The target is the DUF7355 domain-containing protein from Kanagawavirus.

Target sequence: MFPKIQEVVDVVFRQVLSNHIRQKLDSSVEAKIHAEVTGVLNIMYGDFVERVEIKHTSFTSYIEVHFNAEDPYIVWVEFDLTTATSSKGFI

Starting nanobody, numbered sequentially along its chain: QVQLQESGGGLVQAGGSLRLSCAASAASISRYIVGWYRQAPGKERAAAAAASSSGLTYAADSVKGRFTISRDNAKNTVYLQMNSLKPEDTAVYYCAAESYGKPGLLYWGQGTQVTVSS

Co-folded model of the target and the binder:
Amino acid sequence: MFPKIQEVVDVVFRQVLSNHIRQKLDSSVEAKIHAEVTGVLNIMYGDFVERVEIKHTSFTSYIEVHFNAEDPYIVWVEFDLTTATSSKGFI
Amino acid sequence: QVQLQESGGGLVQAGGSLRLSCAASAASISRYIVGWYRQAPGKERAAAAAASSSGLTYAADSVKGRFTISRDNAKNTVYLQMNSLKPEDTAVYYCAAESYGKPGLLYWGQGTQVTVSS
């Protein structure tokens, strides 16, 4: 049950980010997104999920999902709530 | 540390076009959001356009529809296509890279002058 990058990206977008489109990203919305992402990924991947962080560049926001594995790794899901099509993931 | 070199600036008549290039070295731009900033005489440096590694873009209201930013990760280069140029676009244009691993930390190029005459 090793997490695949595209699965993580699709789930985060379809199950969480899509419900927040056009919301202003303030601390309340950020906390809801954080909790929702953590909850969904814990259901799907269980103990593989080490932590979820939300970070901000000068222009975009992104979610870091840190996975526990024999080789730990990070999936980054970049998003912009002003559009429905803005989330992308990369390592 | 990523190093950035701008090119493509120059003198152009109003209504004309220029394409700026930002060539990166010492690191791949794939892990950076890369932006173009500009500073007109007597003004503060301001963001004009940016492109994320995932394909998200930003453009300031003053340049929307006229400037297009693009990335070529294979050439480790970011481009700013500037169309329908106006005298108020006259500025020094700077390329800057911001690392996703350390957001808030920007690496700057030296700047390239764009002058738009009437």
């Amino acid at each position: 049950m090793f997490p695949k990058i595209q699965e993580v990206v699709d789930v985060v977008f379809r199950q969480v980010l899509s419900n927040h489109i056009r919301q202003k990203l303030d601390s309340s919305v950020e906390a809801k997104i954080h909790a929702e992402v953590t909850g969904v990924l814990n259901i799907m991947y269980g103990d593989f999920v080490e932590r979820v962080e939300i970070k901000h560049t000068s222009f975009t926001s992104y979610i870091e999902v840190h996975f526990n594995a024999e080789d730990p790794y990070i999936v980054w899901v970049e998003f912009d709530l002003t559009t429905a099509t803005s989330s992308k993931g990369f390592i | 540390q990523v190093q950035l070199q701008e090119s493509g600036g120059g003198l152009v008549q109003a209504g004309g076009s220029l394409r700026l290039s930002c060539a990166a070295s010492a690191a791949s731009i794939s892990r950076y959001i890369v932006g173009w900033y500009r500073q007109a005489p007597g003004k503060e440096r301001a963001a004009a356009a940016a492109a994320s590694s995932s394909g998200l873009t930003y453009a300031a209201d003053s340049v929307k529809g006229r400037f297009t930013i693009s990335r070529d990760n294979a050439k480790n280069t970011v481009y700013l296509q500037m169309n329908s140029l106006k005298p108020e676009d006259t500025a020094v244009y700077y390329c800057a890279a911001e690392s996703y691993g350390k957001p808030g930390l920007l690496y700057w190029g030296q700047g390239t002058q764009v002058t738009v005459s009437s």

All structures and changes in binding described here come from computation, not measurement.

Trial 1 changes the binder's Y to W at position 58 and Y to H at position 100. Y58, in CDR2, rests on target F59, while Y100, in CDR3, touches target T57, W76 and F90 and hydrogen-bonds to Y62 and E78. The pair is predicted to diminish binding sharply. No reliable complex emerges, so neither the larger ring at 58 nor the more polar one at 100 can be singled out.

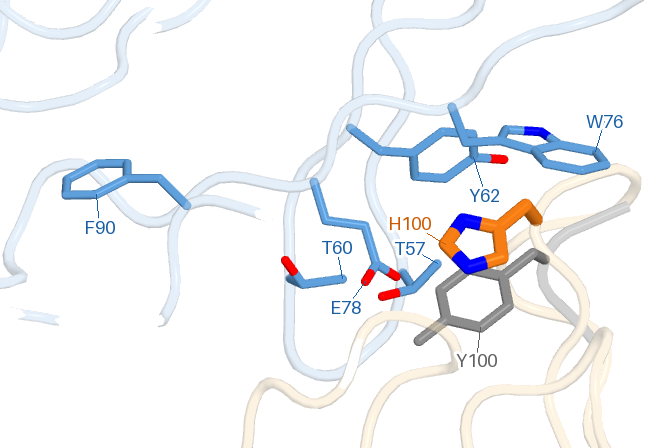
Y to H at position 100, with the old side chain gray, the new one orange and target residues, including Y62, W76 and E78, blue. Each close-up shows one of several predicted models, with close polar atoms joined by dashes; the description keeps to bonds found in a majority of the models.

Trial 2 makes two CDR3 edits, E to N at position 98 and L to P at position 106. E98 lies against target T57 and hydrogen-bonds to the side chain and backbone of S58, which L106 only grazes. This variant is a much poorer predicted binder. Its placement is uncertain, but the shorter asparagine may fail to reach S58, or proline may distort CDR3.

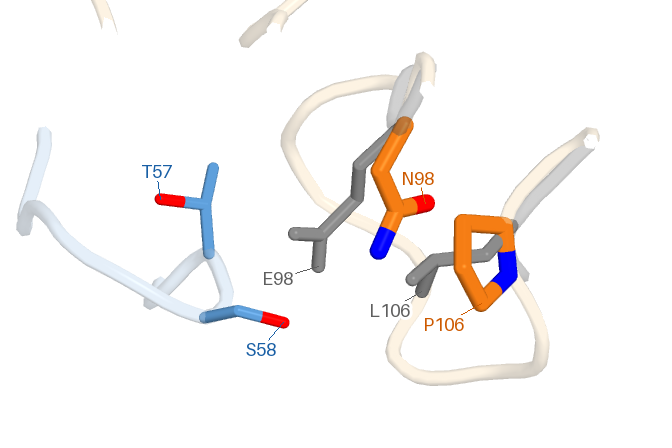
E to N at position 98 and L to P at position 106, overlaid on the parent pose near target T57 and S58.

In trial 3, the edits are I to H at position 33 and G to P at position 101. I33, in CDR1, contacts the target loop at T57 and F59, and G101, in CDR3, brushes target K55, Y62 and W76. Together they are predicted to diminish binding greatly. The binder finds no clear position, perhaps because histidine is too bulky or proline cannot adopt glycine's backbone shape.

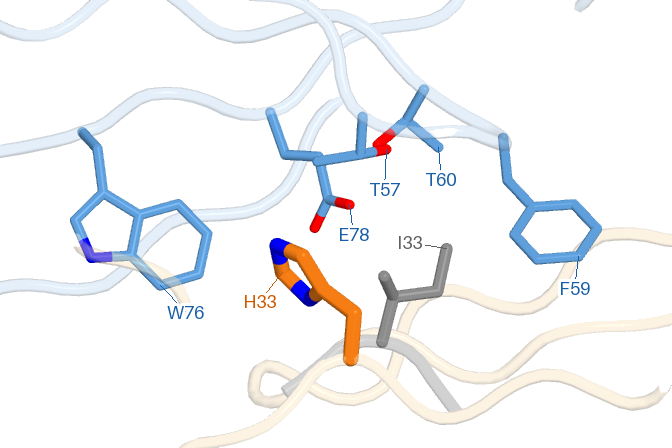
I to H at position 33, near target T57, F59 and T60.

Trial 4 combines S to N at position 54 with P to L at position 103. S54, in CDR2, hydrogen-bonds to target E78, and P103, in CDR3, lightly touches target H56, T57 and Y62. The result is a far poorer predicted binder, without a dependable pose. Asparagine may fit less well beside E78, and losing proline may loosen CDR3.

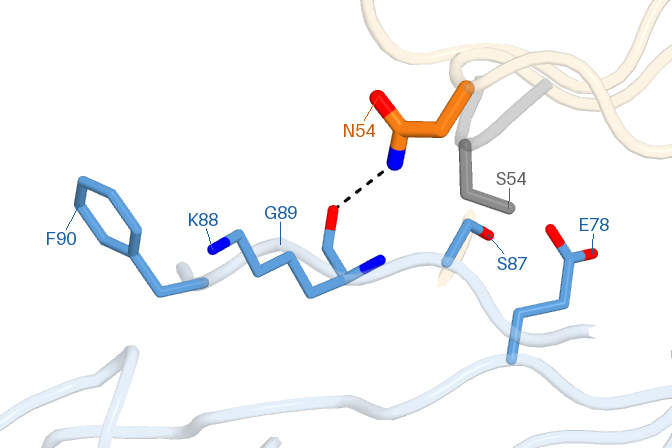
S to N at position 54, near target E78, K88 and F90.

Trial 5 changes S to F at position 52, in CDR2, and Y to F at position 100. Both original residues hydrogen-bond to target E78. The edits are predicted to diminish binding severely, and the complex is poorly defined. Each removes a hydroxyl that can serve the carboxylate, and a ring at 52 may also crowd the interface.

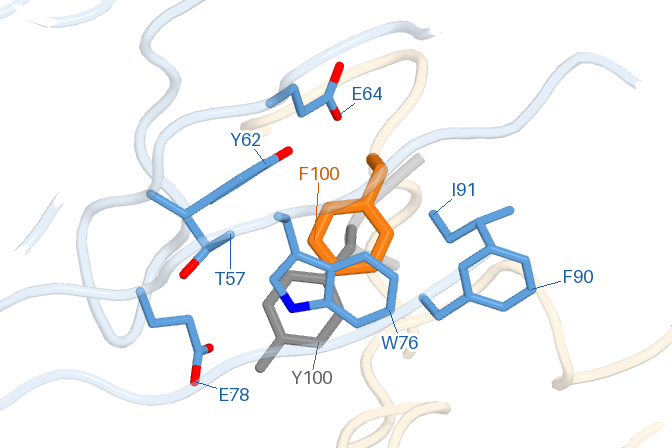
Y to F at position 100, near target Y62, W76 and E78.

Trial 6 pairs R to H at position 31 with S to P at position 52. R31, in CDR1, hydrogen-bonds to the backbone of target I91, as S52 does to E78. The variant is a much poorer predicted binder. No trustworthy pose is available, but histidine lacks arginine's reach and proline cannot donate a hydrogen bond, so both links may be lost.

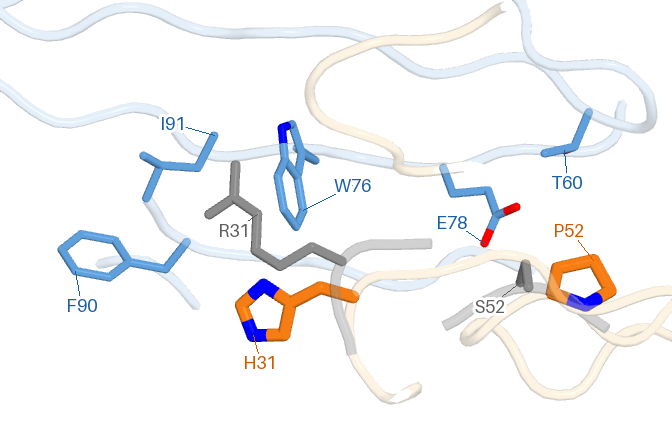
R to H at position 31 and S to P at position 52, near target W76, E78 and I91.

Trial 7 edits CDR1, with S to V at position 30 and I to D at position 33. S30 has no persistent target contact, whereas I33 sits against target T57 and F59. The pair is predicted to boost binding and becomes the parent sequence. D33 hydrogen-bonds to target T57 and T60, while V30 just reaches F90. Binder P103 settles against T57, and L56 largely withdraws from the target. A carboxylate suits the threonine hydroxyls, making D33 the likelier contributor, though it is not tested alone.

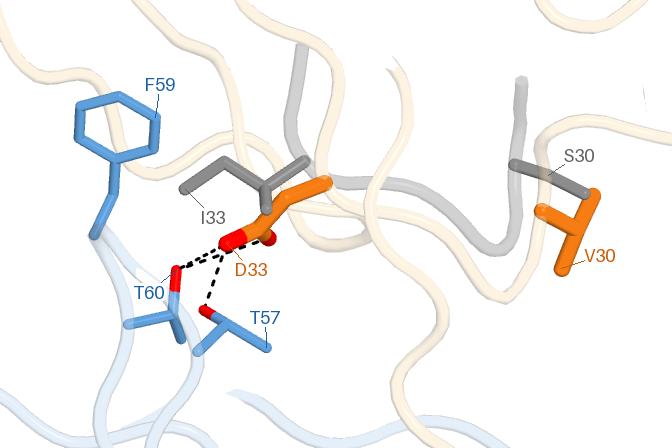
I to D at position 33 and S to V at position 30, with target T57, F59 and T60.

In trial 8, the edits are L to V at position 56, in CDR2, and Y to W at position 100. L56 now only skims target E78, and Y100 retains its broad aromatic contact and its bond to E78. This is a far poorer predicted binder. V56 meets E78, and W100 adds target T60 but loses F90 and the E78 hydrogen bond. Binder D33 also loses its bond to T60, suggesting that the larger ring disturbs nearby polar contacts.

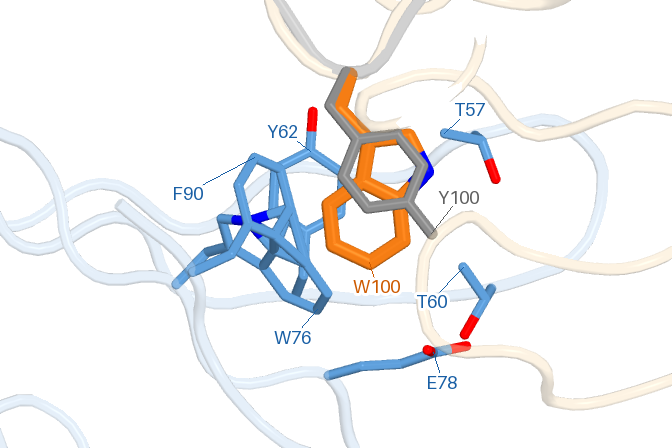
Y to W at position 100, among target T60, Y62, W76 and E78.

Trial 9 changes R to W at position 31 and L to I at position 56. In the parent sequence, R31 lies on target W76 and bonds to the I91 backbone, while L56 grazes E78. These edits are predicted to diminish binding. W31 touches W76 and I91 without the hydrogen bond, and I56 reaches target E78, F79 and D80. Binder Y100 loses packing against E78 and D33 lies near that like charge, so polar penalties may outweigh the added contact.

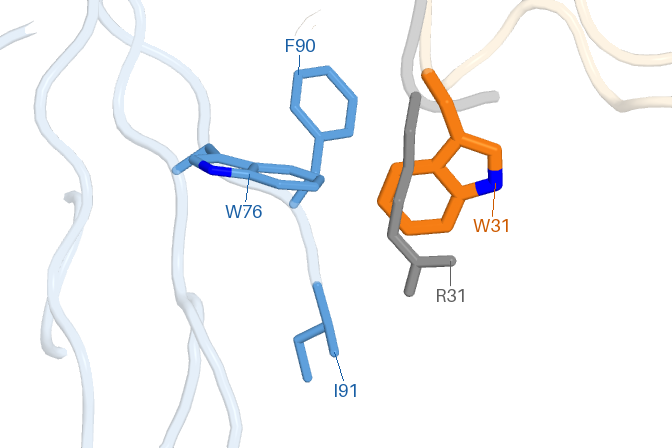
R to W at position 31, near target W76, F90 and I91.

Trial 10 makes the edits R to K at position 31 and L to N at position 56, again replacing the binder's link to target W76 and I91 and its faint contact with E78. A poorer predicted binder results. K31 keeps W76 but loses the I91 bond, N56 remains marginal, and binder Y100 trades packing on E78 for T60. Positive charge alone may not replace arginine's reach and hydrogen bonding.

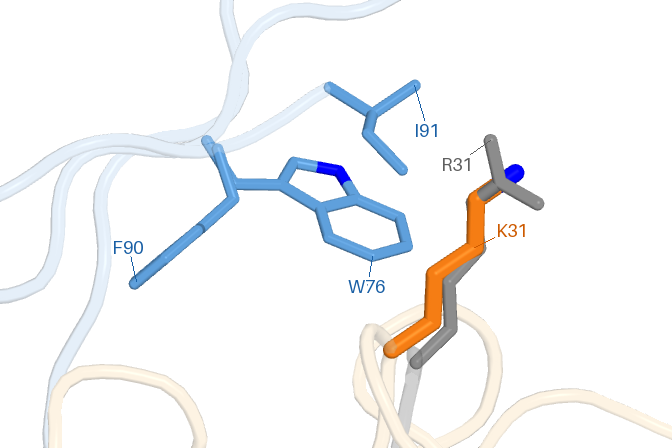
R to K at position 31, near target W76, F90 and I91.

Trial 11 combines S to G at position 53, in CDR2, with Y to V at position 100. S53 touches target F90 and bonds through its backbone to E78, while Y100 spans target T57, Y62, W76, E78 and F90. The variant is a better predicted binder and becomes the parent sequence. V100 keeps a compact contact with Y62 and W76. The G53 backbone now bonds to Y62, binder D33 switches its T60 bond to Y62, and S54 presses against E78. The smaller residues may jointly let CDR1 and CDR2 close around Y62.

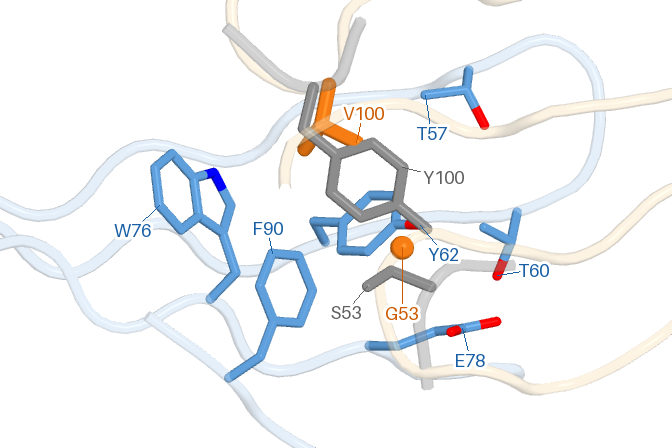
Y to V at position 100 and S to G at position 53, near target Y62, W76, E78 and F90.

Trial 12 changes S to P at position 54 and V to L at position 100. S54 bonds to target E78 and touches K88 and F90, and V100 rests against target Y62 and W76. The pair is predicted to diminish binding markedly, leaving no well-defined complex. Proline removes the hydroxyl and constrains CDR2, while leucine may overfill the space valine occupies.

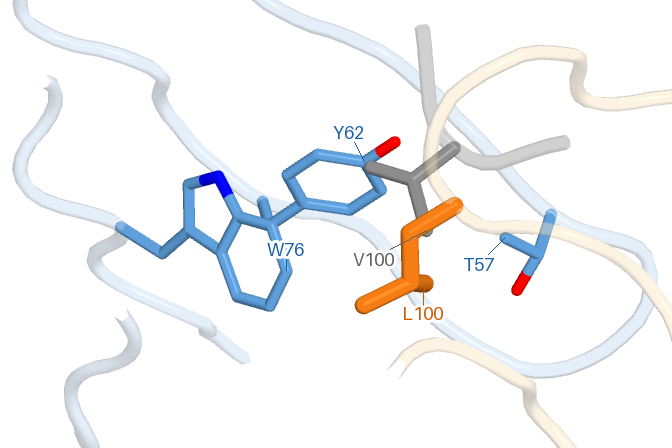
V to L at position 100, near target T57, Y62 and W76.

In trial 13, the edits are V to S at position 30 and L to D at position 105, in CDR3. V30 brushes target F90 and I91, and L105 makes no lasting contact. They are predicted to boost binding and are carried forward in the parent sequence. S30 still grazes F90, D105 stays off the target, and binder E98 loses packing against S58 but keeps its hydrogen bonds. The contacts do not explain the gain.

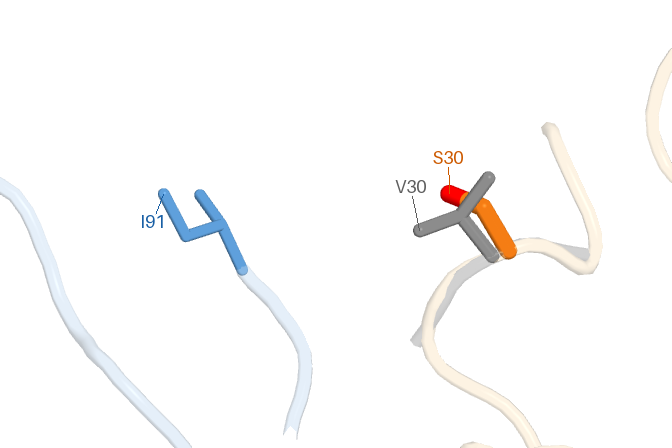
V to S at position 30, near target I91.

Trial 14 pairs G to S at position 53 with P to S at position 103. The G53 backbone bonds to target Y62, and P103 lies along target K55, H56 and T57. This yields a much poorer predicted binder whose orientation is unresolved. A side chain at 53 may obstruct the approach to Y62, and serine lacks proline's rigidity and nonpolar surface.

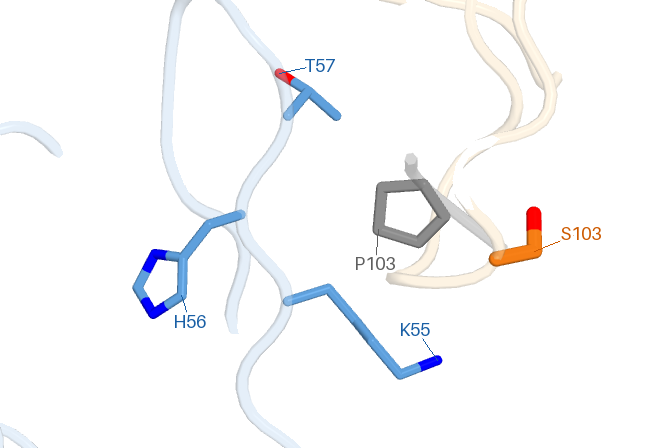
P to S at position 103, overlaid on the parent pose beside target K55, H56 and T57.

Trial 15 changes A to Y at position 50, in CDR2, and E to Y at position 98. A50 contacts target F59, and E98 touches T57 and bonds to S58. The two tyrosines are predicted to diminish binding substantially. No credible pose forms, possibly because a large ring takes the space F59 needs or because the bonds to S58 are lost.

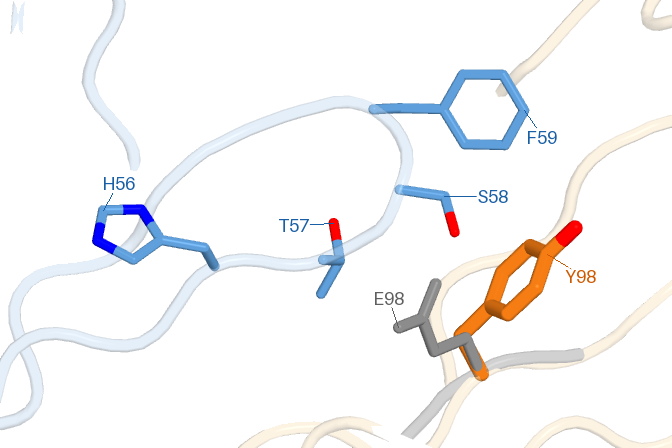
E to Y at position 98, overlaid on the parent pose near target T57, S58 and F59.

In trial 16, the edits are S to D at position 30 and S to L at position 99, in CDR3. The serines only brush target F90 and T57, respectively. The variant is a far poorer predicted binder. D30 leaves the target, L99 remains marginal, and binder Y58 loses a hydrogen bond to T60. Binder D33 and S52 gain contact with T60, and V100 with T57. These shifts do not readily explain so large a loss.

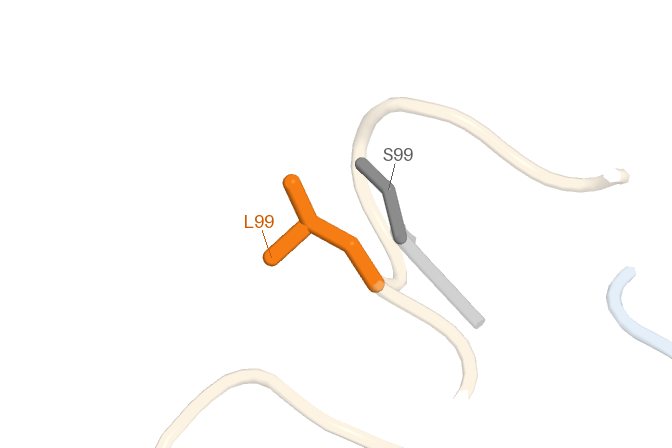
S to L at position 99, with no target residue close enough to draw.

Trial 17 changes D to A at position 33 and S to A at position 54. D33 bonds to target T57 and Y62, and S54 bonds to E78 while touching K88 and F90. The edits are predicted to diminish binding steeply, and the binder cannot be placed reliably. Alanine supplies neither side chain's hydrogen bonding, which probably matters at one or both sites.

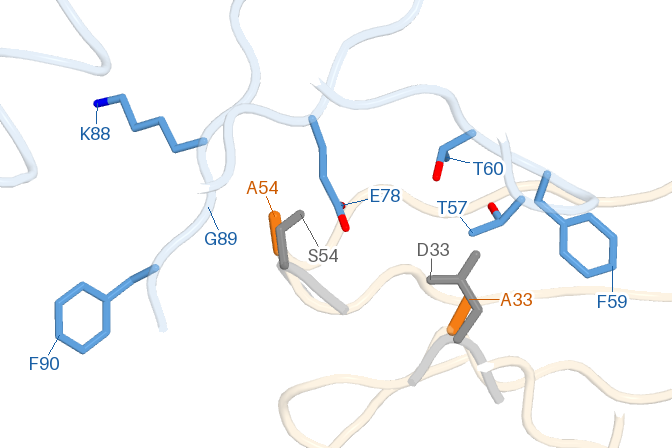
S to A at position 54 and D to A at position 33, near target T57, T60, E78 and F90.

The best design comes from trial 13 and is a far better predicted binder than the start, with a confidently modelled interface. It carries I to D at position 33, S to G at position 53, Y to V at position 100 and L to D at position 105.

Final sequence: QVQLQESGGGLVQAGGSLRLSCAASAASISRYDVGWYRQAPGKERAAAAAASGSGLTYAADSVKGRFTISRDNAKNTVYLQMNSLKPEDTAVYYCAAESVGKPGDLYWGQGTQVTVSS

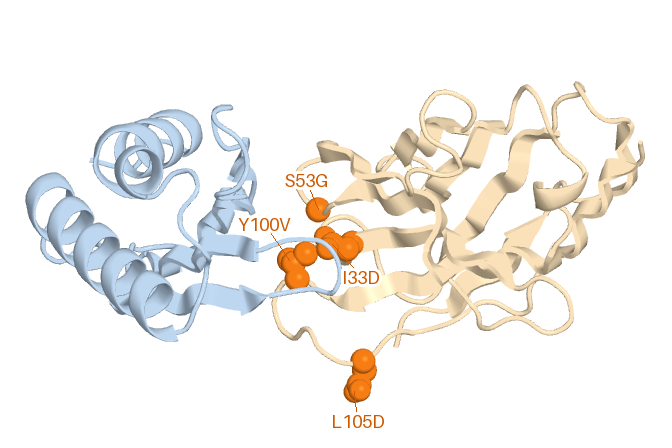
The final complex, with the target pale blue, the binder pale orange and side chains that differ from the start as orange spheres.

Because the edits come in pairs, individual preferences remain inferences. At the target's loop from T57 to T60, the predictions favor short or well-placed polar partners: binder D33 bonds to T57 and neighboring Y62, E98 to S58, and Y58 to T60. Target F59 is enclosed by binder Y37, A47, A50 and Y58. On the target's strands, E78 favors hydroxyls from binder S52, S54 and Y58, while Y62 and W76 suit a compact hydrophobic V100 paired with G53. Binder R31 covers W76, and G101 and P103 meet the stretch from K55 to T57.

The predictions disfavor removing these polar groups, adding bulk at binder positions 33, 50, 52 or 99, introducing proline into the CDRs, and replacing R31 or P103. They favor a close fit with satisfied hydrogen bonds over larger side chains that merely touch more of the target.